The starting design is an antibody Fv modelled against a patch of strands and loops on its target, the phage protein Gp138 N-terminal domain-containing protein from Lactobacillaceae. Nothing here is measured: the structures and outcomes are all computed predictions.

The starting design: VH: EVQLVESGGGLVQPGGSLRLSCAASGFTMNNYLMTWVRQAPGKGLEWIGYIRVSLDTAYYASWAKSRSTISRDTSKNTVYLQMGSLRAEDMAVYYCARFDLQENFGLDAWGQGTTVTVSS VL: AIRMTQSPSSFSASTGDRVTITCQASESVGRDLSWYQQKPGKAPKLLIYYASNLYSGVPSRFSGSGSGTDFTLTISSLQPEDFATYYCAQYDFLSPEFYVFGGGTKVEIK

The target: MSTNRDNDIKFFREFATQLAISINVAQLGRVVSVSADKKKADIQPMALNQSGSKRGMLLNVAVARHLQQKIRLEGESSYLDQIKKGDVAIVVFLDRSVENWGGGNSDFTLGSLRMHNVNDAVVVGVL

Predicted complex (target, then binder):
């Protein structure tokens, strides 16, 4: 069959692969540091890159409120502990830049055009 | 140019305390660990502790934990080491160094050190 | 806590020699190992990070290798400015001993 058709298929597959790689959704990461109020953490992504090297650390990552304090569900005898150094965190990357978000409930403008970017991470859970 | 300048060394008595400063220039400390390392005369390097400056969170070597405090003053781009209950074995050159968290470098910038002498 | 054992403790060599310094960790450290050079009266200087990556501004005659427990610093052709003490160091954010240095290897003029 035509070699040009095989090359076209390879090109579109490679292009689609490069697009998918650029979209950051979520990662598992190791909690390295936590602020005293538990609102921020530094997270080392646990998956290595293709060369076998560490991925860049996620710095000053916002921590979901339920991880900031001990929680006992009604009727349970044990606590869900606060986020701490050594935890395995589930980190999600937001669709849009949050650099202009003040941390409250006010609307904010986009500070950049970045999307699904590792700089816009939030810790949503620990395992 | 990245520079780290330690100060506050000198002669102290056994049982006394030290308070060392590390002033940084040429970079902001936000994305770094600021680390204290010491070296006794003729000996190797020994890590004391670090502070994650933007999170205001410090961590210490087991031997240093009970008598050491590392703190920051972000307005002065400076970190401090305070250590009490000094002994002869605390006589050393004390270095400040930074660890780059984003590039995962080791201790890629060091000060020239400040000497602490403990005498009777 | 992880122990870092460097060998040899001292080493006599001539300009132009190939020099090999080894560092052994008591437990696997993956590739979380750095190499430092220290000249008398001076602060240490980073040479190699993540076991094998050459830090910016460091001459290409320096190289690092290894993973797990056994690591090597190699100087392919020793220069006059390379006579110094070399330290390996392991870091681990989860350890109370965040940074553990080896005992050092002194490279002296023969």

Numbering is sequential along each chain. Binder residues carry VH or VL, and residues without a chain name belong to the target. In CDR-H2, VH L55 nestles against S33 to S35, K40 and A41, while VH R52 forms a salt bridge with D42. CDR-H3 rests on M57 and L59. VL D32 pairs with K54, and VL F93 lies against V32 and M57.

What does VH L55M do, given that the leucine touches S33, V34, S35, K40 and A41? Predicted affinity is about the same, and leucine stays. Methionine keeps these neighbors and also reaches D42, so one medium-sized hydrophobic side chain seems to serve as well as the other.

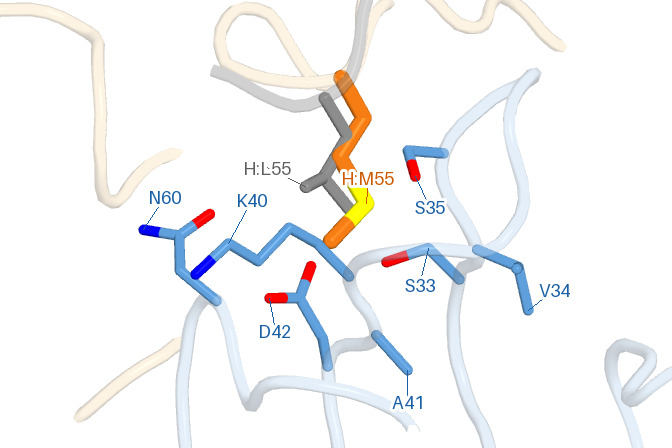
VH L55M, with the old side chain in gray, the new one in orange, and target residues including S33, K40 and D42 in blue. Only one of the repeated predictions is pictured each time, with dashes for its possible hydrogen bonds; some don't hold up in repeat predictions, and the text doesn't count them.

How does VL L94Y fare in CDR-L3, where the leucine rests on R30 and G86? It is a better predicted binder and becomes the best design so far. Tyrosine retains those contacts and adds V31 and V32. Its broad ring probably covers this partly hydrophobic strand more fully.

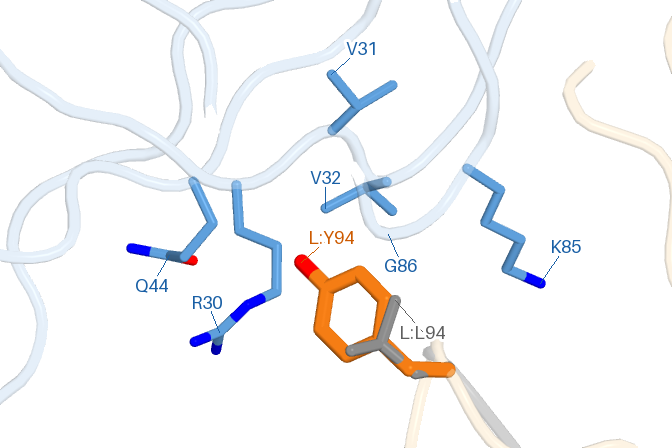
VL L94Y beside target R30, V31, V32 and G86.

What happens with VH L101Y in CDR-H3, where the leucine lies against M57 and L59? The predicted effect is negative, so leucine remains. Tyrosine reaches further, to V32 and a hydrogen bond with D42, but VL Y94 loses touch with V31. The larger ring may crowd the strand that CDR-L3 already covers.

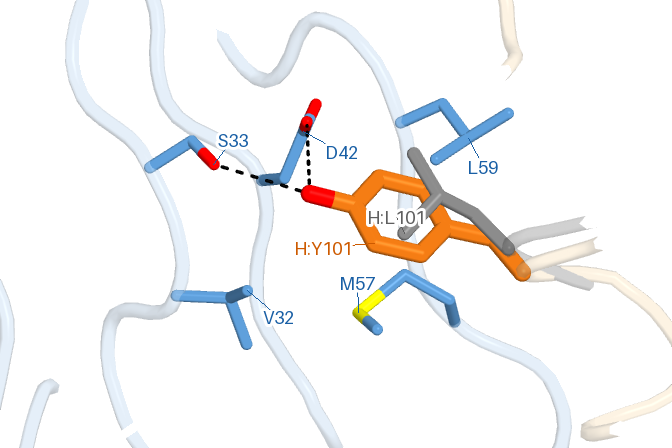
VH L101Y among target V32, D42, M57 and L59.

What follows from VH Y50W, at a CDR-H2 tyrosine that hydrogen-bonds to K85? Predicted affinity is lower, and the replacement is dropped. Tryptophan finds no lasting contact. Nearby, VH Y59 takes over S33 from VH R52, VL F98 meets K85, and VL Y94 leaves V31. The missing hydroxyl, the added bulk or both could be responsible.

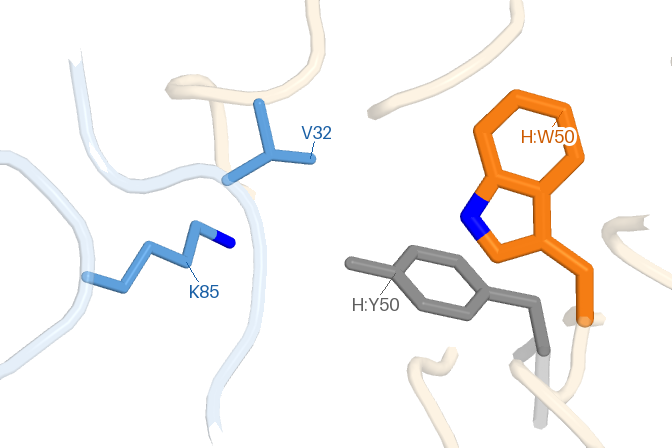
VH Y50W with target V32 and K85.

How does VH L55R suit the leucine's niche between S33 to S35, K40 and A41? It is a far poorer predicted binder and is discarded. The binder can no longer be placed reliably, so there are no new contacts to read. A positive charge confined beside K40 and VH R52 is one plausible cause.

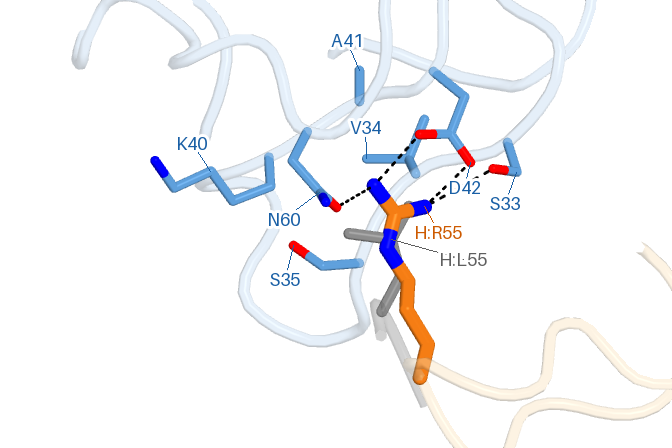
VH L55R with target S33 to S35, K40 and D42.

Does VH E103R matter, at a CDR-H3 glutamate with no persistent target contact? The predicted effect is neutral, and glutamate stays. Arginine does not engage the target either, which likely explains why reversing the charge counts for so little.

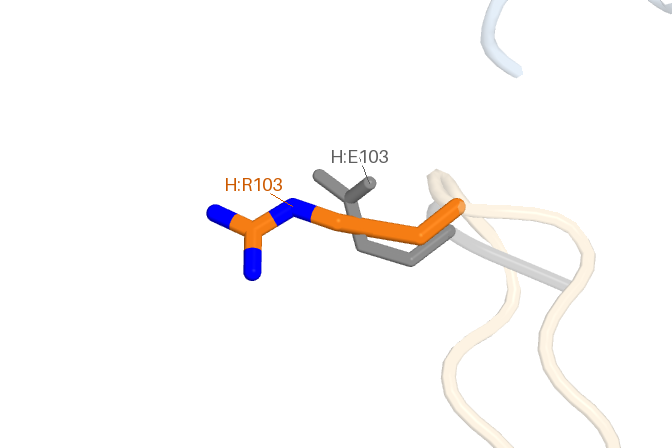
VH E103R, with no target residue near enough to draw.

What comes of VL Y50S, at a CDR-L2 tyrosine that leans on S53 and K54? The design is about level by the score, and the step is not adopted. Serine makes no lasting contact, while VL Y94 picks up K85. The tyrosine ring at VL position 50 apparently brings little net benefit.

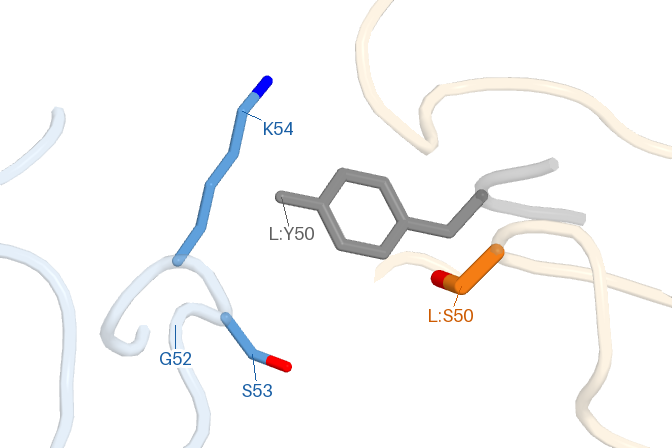
VL Y50S near target G52, S53 and K54.

And VL Y50H, replacing that same tyrosine against S53 and K54? Predicted affinity is higher, and histidine joins VL Y94 in the best design so far. It touches only S53, but CDR-H3 settles differently. VH L101 and VH Q102 trade their packing on L59 for hydrogen bonds to the M57 backbone, and VH F105 meets Q44. Elsewhere, VH R52 leaves S33. Since serine brings no gain, the benefit may come from a compact ring that supports this rearrangement, rather than from smaller size alone.

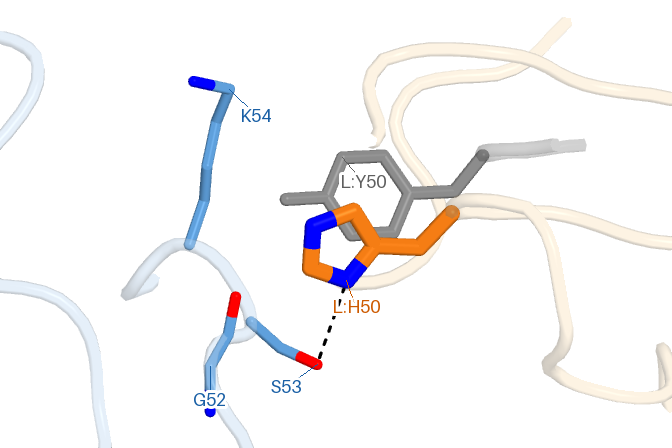
VL Y50H near target G52, S53 and K54.

What does VH Q102G do, now that the glutamine bonds to the backbone of M57? The design is inferior by the score, so glutamine is kept. Glycine only grazes G56, and VH L101 returns to L59. Losing the hydrogen bond and loosening the loop are both likely costs.

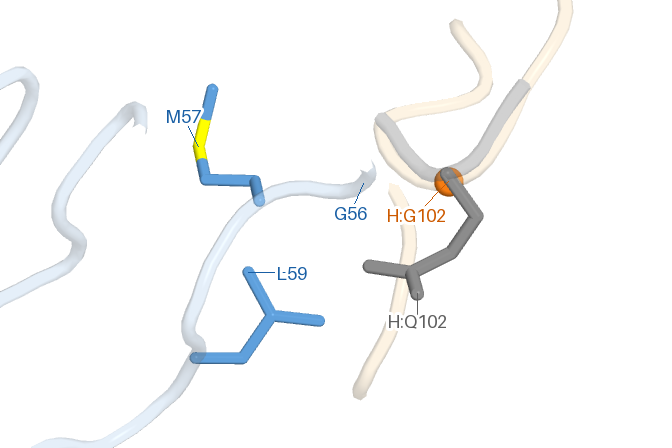
VH Q102G alongside target G56, M57 and L59.

How does VH F105D turn out, where the phenylalanine sits against Q44 and K54? It is a poorer predicted binder and is set aside. Aspartate merely brushes K54, despite their opposite charges. The hydrogen bonds from VH L101 to M57 and from VL Y94 to R30 disappear, while contacts form with L59 and N60. The ring's broad surface probably seats CDR-H3 in a way that a short, charged side chain cannot.

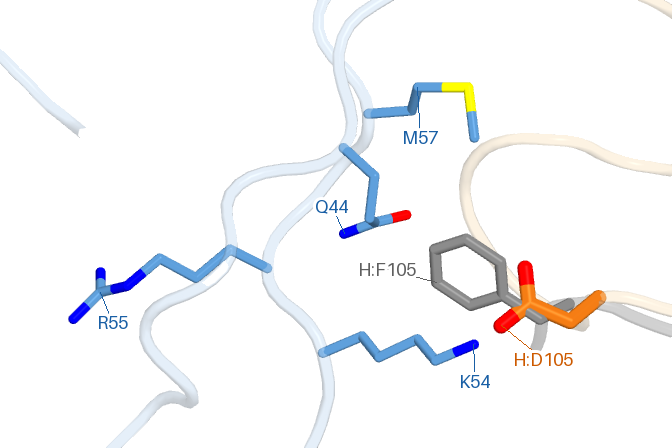
VH F105D with target Q44, K54, R55 and M57.

What about VH L55Y, at the leucine bordered by S33 to S35, K40 and A41? Predicted affinity is essentially unchanged, and leucine stays. Tyrosine keeps the packing and hydrogen-bonds to D42 and the backbones of A36, A41 and N60. However, VH R52 stops packing against D42, VH S54 gives up N60 as VH N31 and VH R52 gain it, and VH L101 loses its bond to M57. The gains and losses appear to cancel.

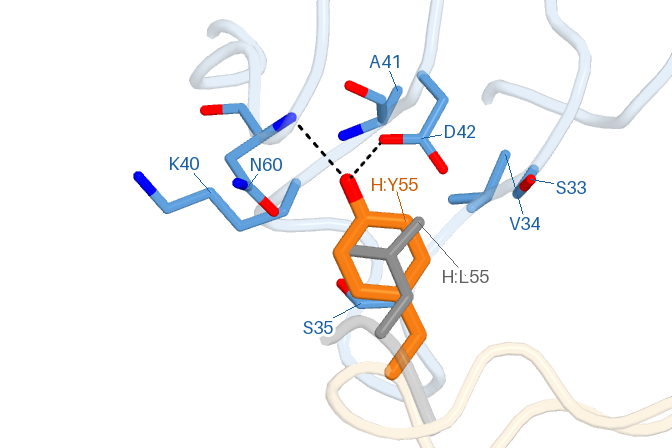
VH L55Y among target S33 to S35, A41, D42 and N60.

What is the effect of VH M34I + VH T57I + VH G106S, where only the threonine holds the target, through a hydrogen bond to the V34 backbone? The design is superior by the score, and all three replacements are carried forward. VH I57 lightly touches S33 and V34, while VH I34 and VH S106 make no stable contact. VH Y50 loses its bond to K85, and VH L55 leaves V34. These contacts do not explain the gain. A change in loop shape might, but no single replacement can be credited.

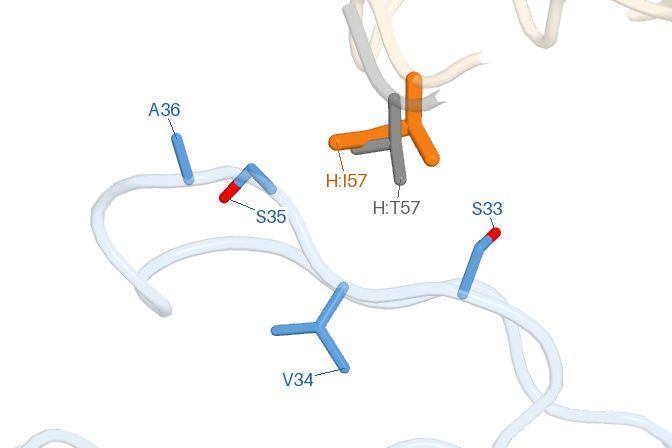
VH T57I beside target S33, V34, S35 and A36.

How does VH Q102W compare with the glutamine and its hydrogen bond to the M57 backbone? The predicted effect is negative, and glutamine remains. Tryptophan lies on L59 without making that bond. Taken with the glycine result, this suggests that the polar link matters more here than size.

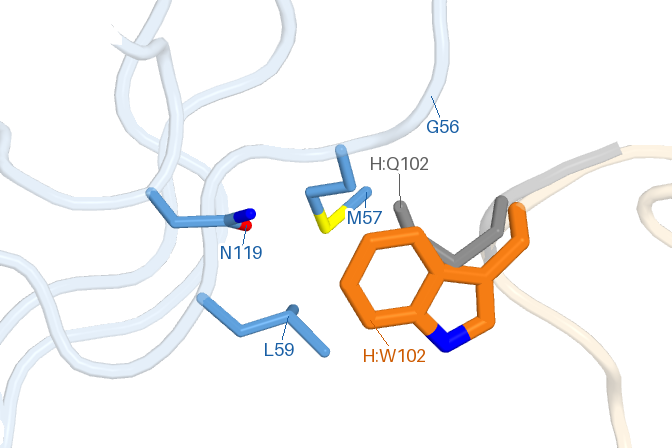
VH Q102W with target G56, M57, L59 and N119.

What results from VH L55W + VH Y59L + VH F105G? At this point the leucine touches S33, S35 and K40 to D42, the tyrosine K85, and the phenylalanine Q44 and K54 to G56. Predicted affinity is much lower, and none of the three is kept. Tryptophan fills the leucine's site and bonds to N60, but VH L59 and VH G105 lose hold of the target, and the backbone bond between VH L101 and M57 goes. Removing two aromatic side chains is a likely cause, though this step cannot separate the replacements.

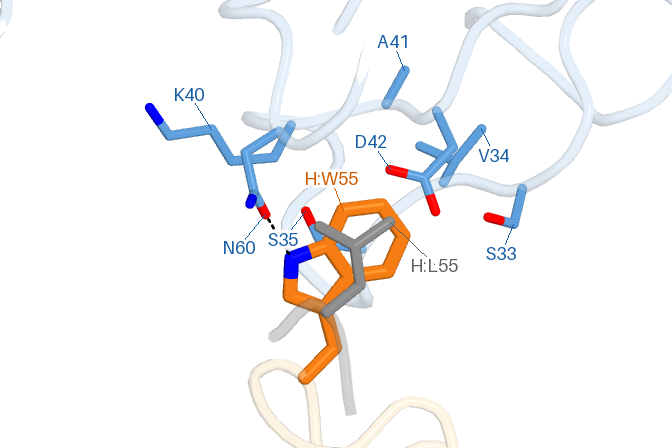
VH L55W among target S33 to S35, K40, D42 and N60.

What does VH L55Y do with VH I57 now nearby and the leucine against S33, S35 and K40 to D42? It is a comparable predicted binder, so leucine is retained. Tyrosine adds V34 and bonds to D42 and the backbones of A41 and N60, while VH R52 loses its packing on D42 and VH S54 its bond to N60. It again seems to exchange contacts with its neighbors for no net gain.

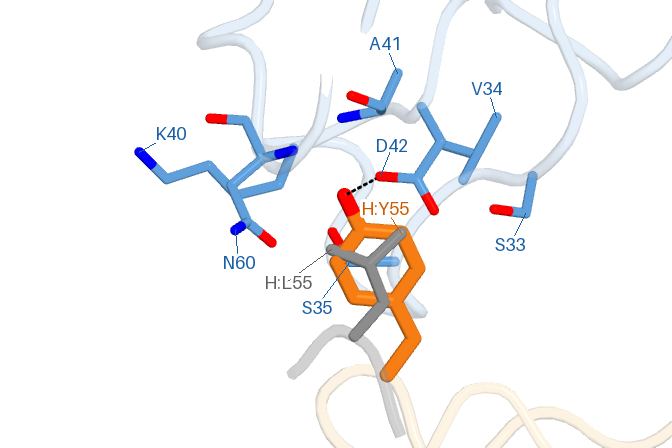
VH L55Y with target V34, A41, D42 and N60.

The best design overall carries VH M34I + VH T57I + VH G106S + VL Y50H + VL L94Y. It is a far better predicted binder than the start, and its interface is modelled with moderate confidence.

Its sequence: VH: EVQLVESGGGLVQPGGSLRLSCAASGFTMNNYLITWVRQAPGKGLEWIGYIRVSLDIAYYASWAKSRSTISRDTSKNTVYLQMGSLRAEDMAVYYCARFDLQENFSLDAWGQGTTVTVSS VL: AIRMTQSPSSFSASTGDRVTITCQASESVGRDLSWYQQKPGKAPKLLIYHASNLYSGVPSRFSGSGSGTDFTLTISSLQPEDFATYYCAQYDFYSPEFYVFGGGTKVEIK

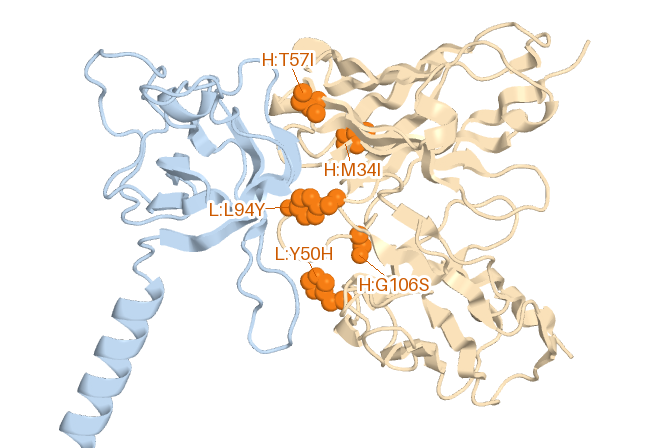
The whole final complex, with the target in pale blue, the binder in pale orange and side chains that differ from the start as orange spheres.

Against this target, the predictions favor aromatic cover of the strands and adjoining loops: VL Y94 over R30 to V32, VL F93 on V32 and M57, VH F105 across Q44 and K54 to G56, and VH Y59 on K85. Of these, only VL Y94 and VH F105 are supported by single replacements. At M57 they prefer leucine at VH 101 and a hydrogen-bonding glutamine at VH 102, and beside S53 they prefer histidine at VL 50. VH 55 suits an uncharged packing residue, with leucine, methionine and tyrosine about equal. The salt bridges from VH R52 to D42 and from VL D32 to K54 appear in both the starting and final designs, though neither is tested directly. VH I34, VH I57 and VH S106 are supported only as a set.

The predictions disfavor arginine at VH 55, aspartate at VH 105, glycine or tryptophan at VH 102, tyrosine at VH 101 and tryptophan at VH 50. They also suggest judging each new contact alongside what its neighbors lose, since extra hydrogen bonds alone need not raise predicted affinity.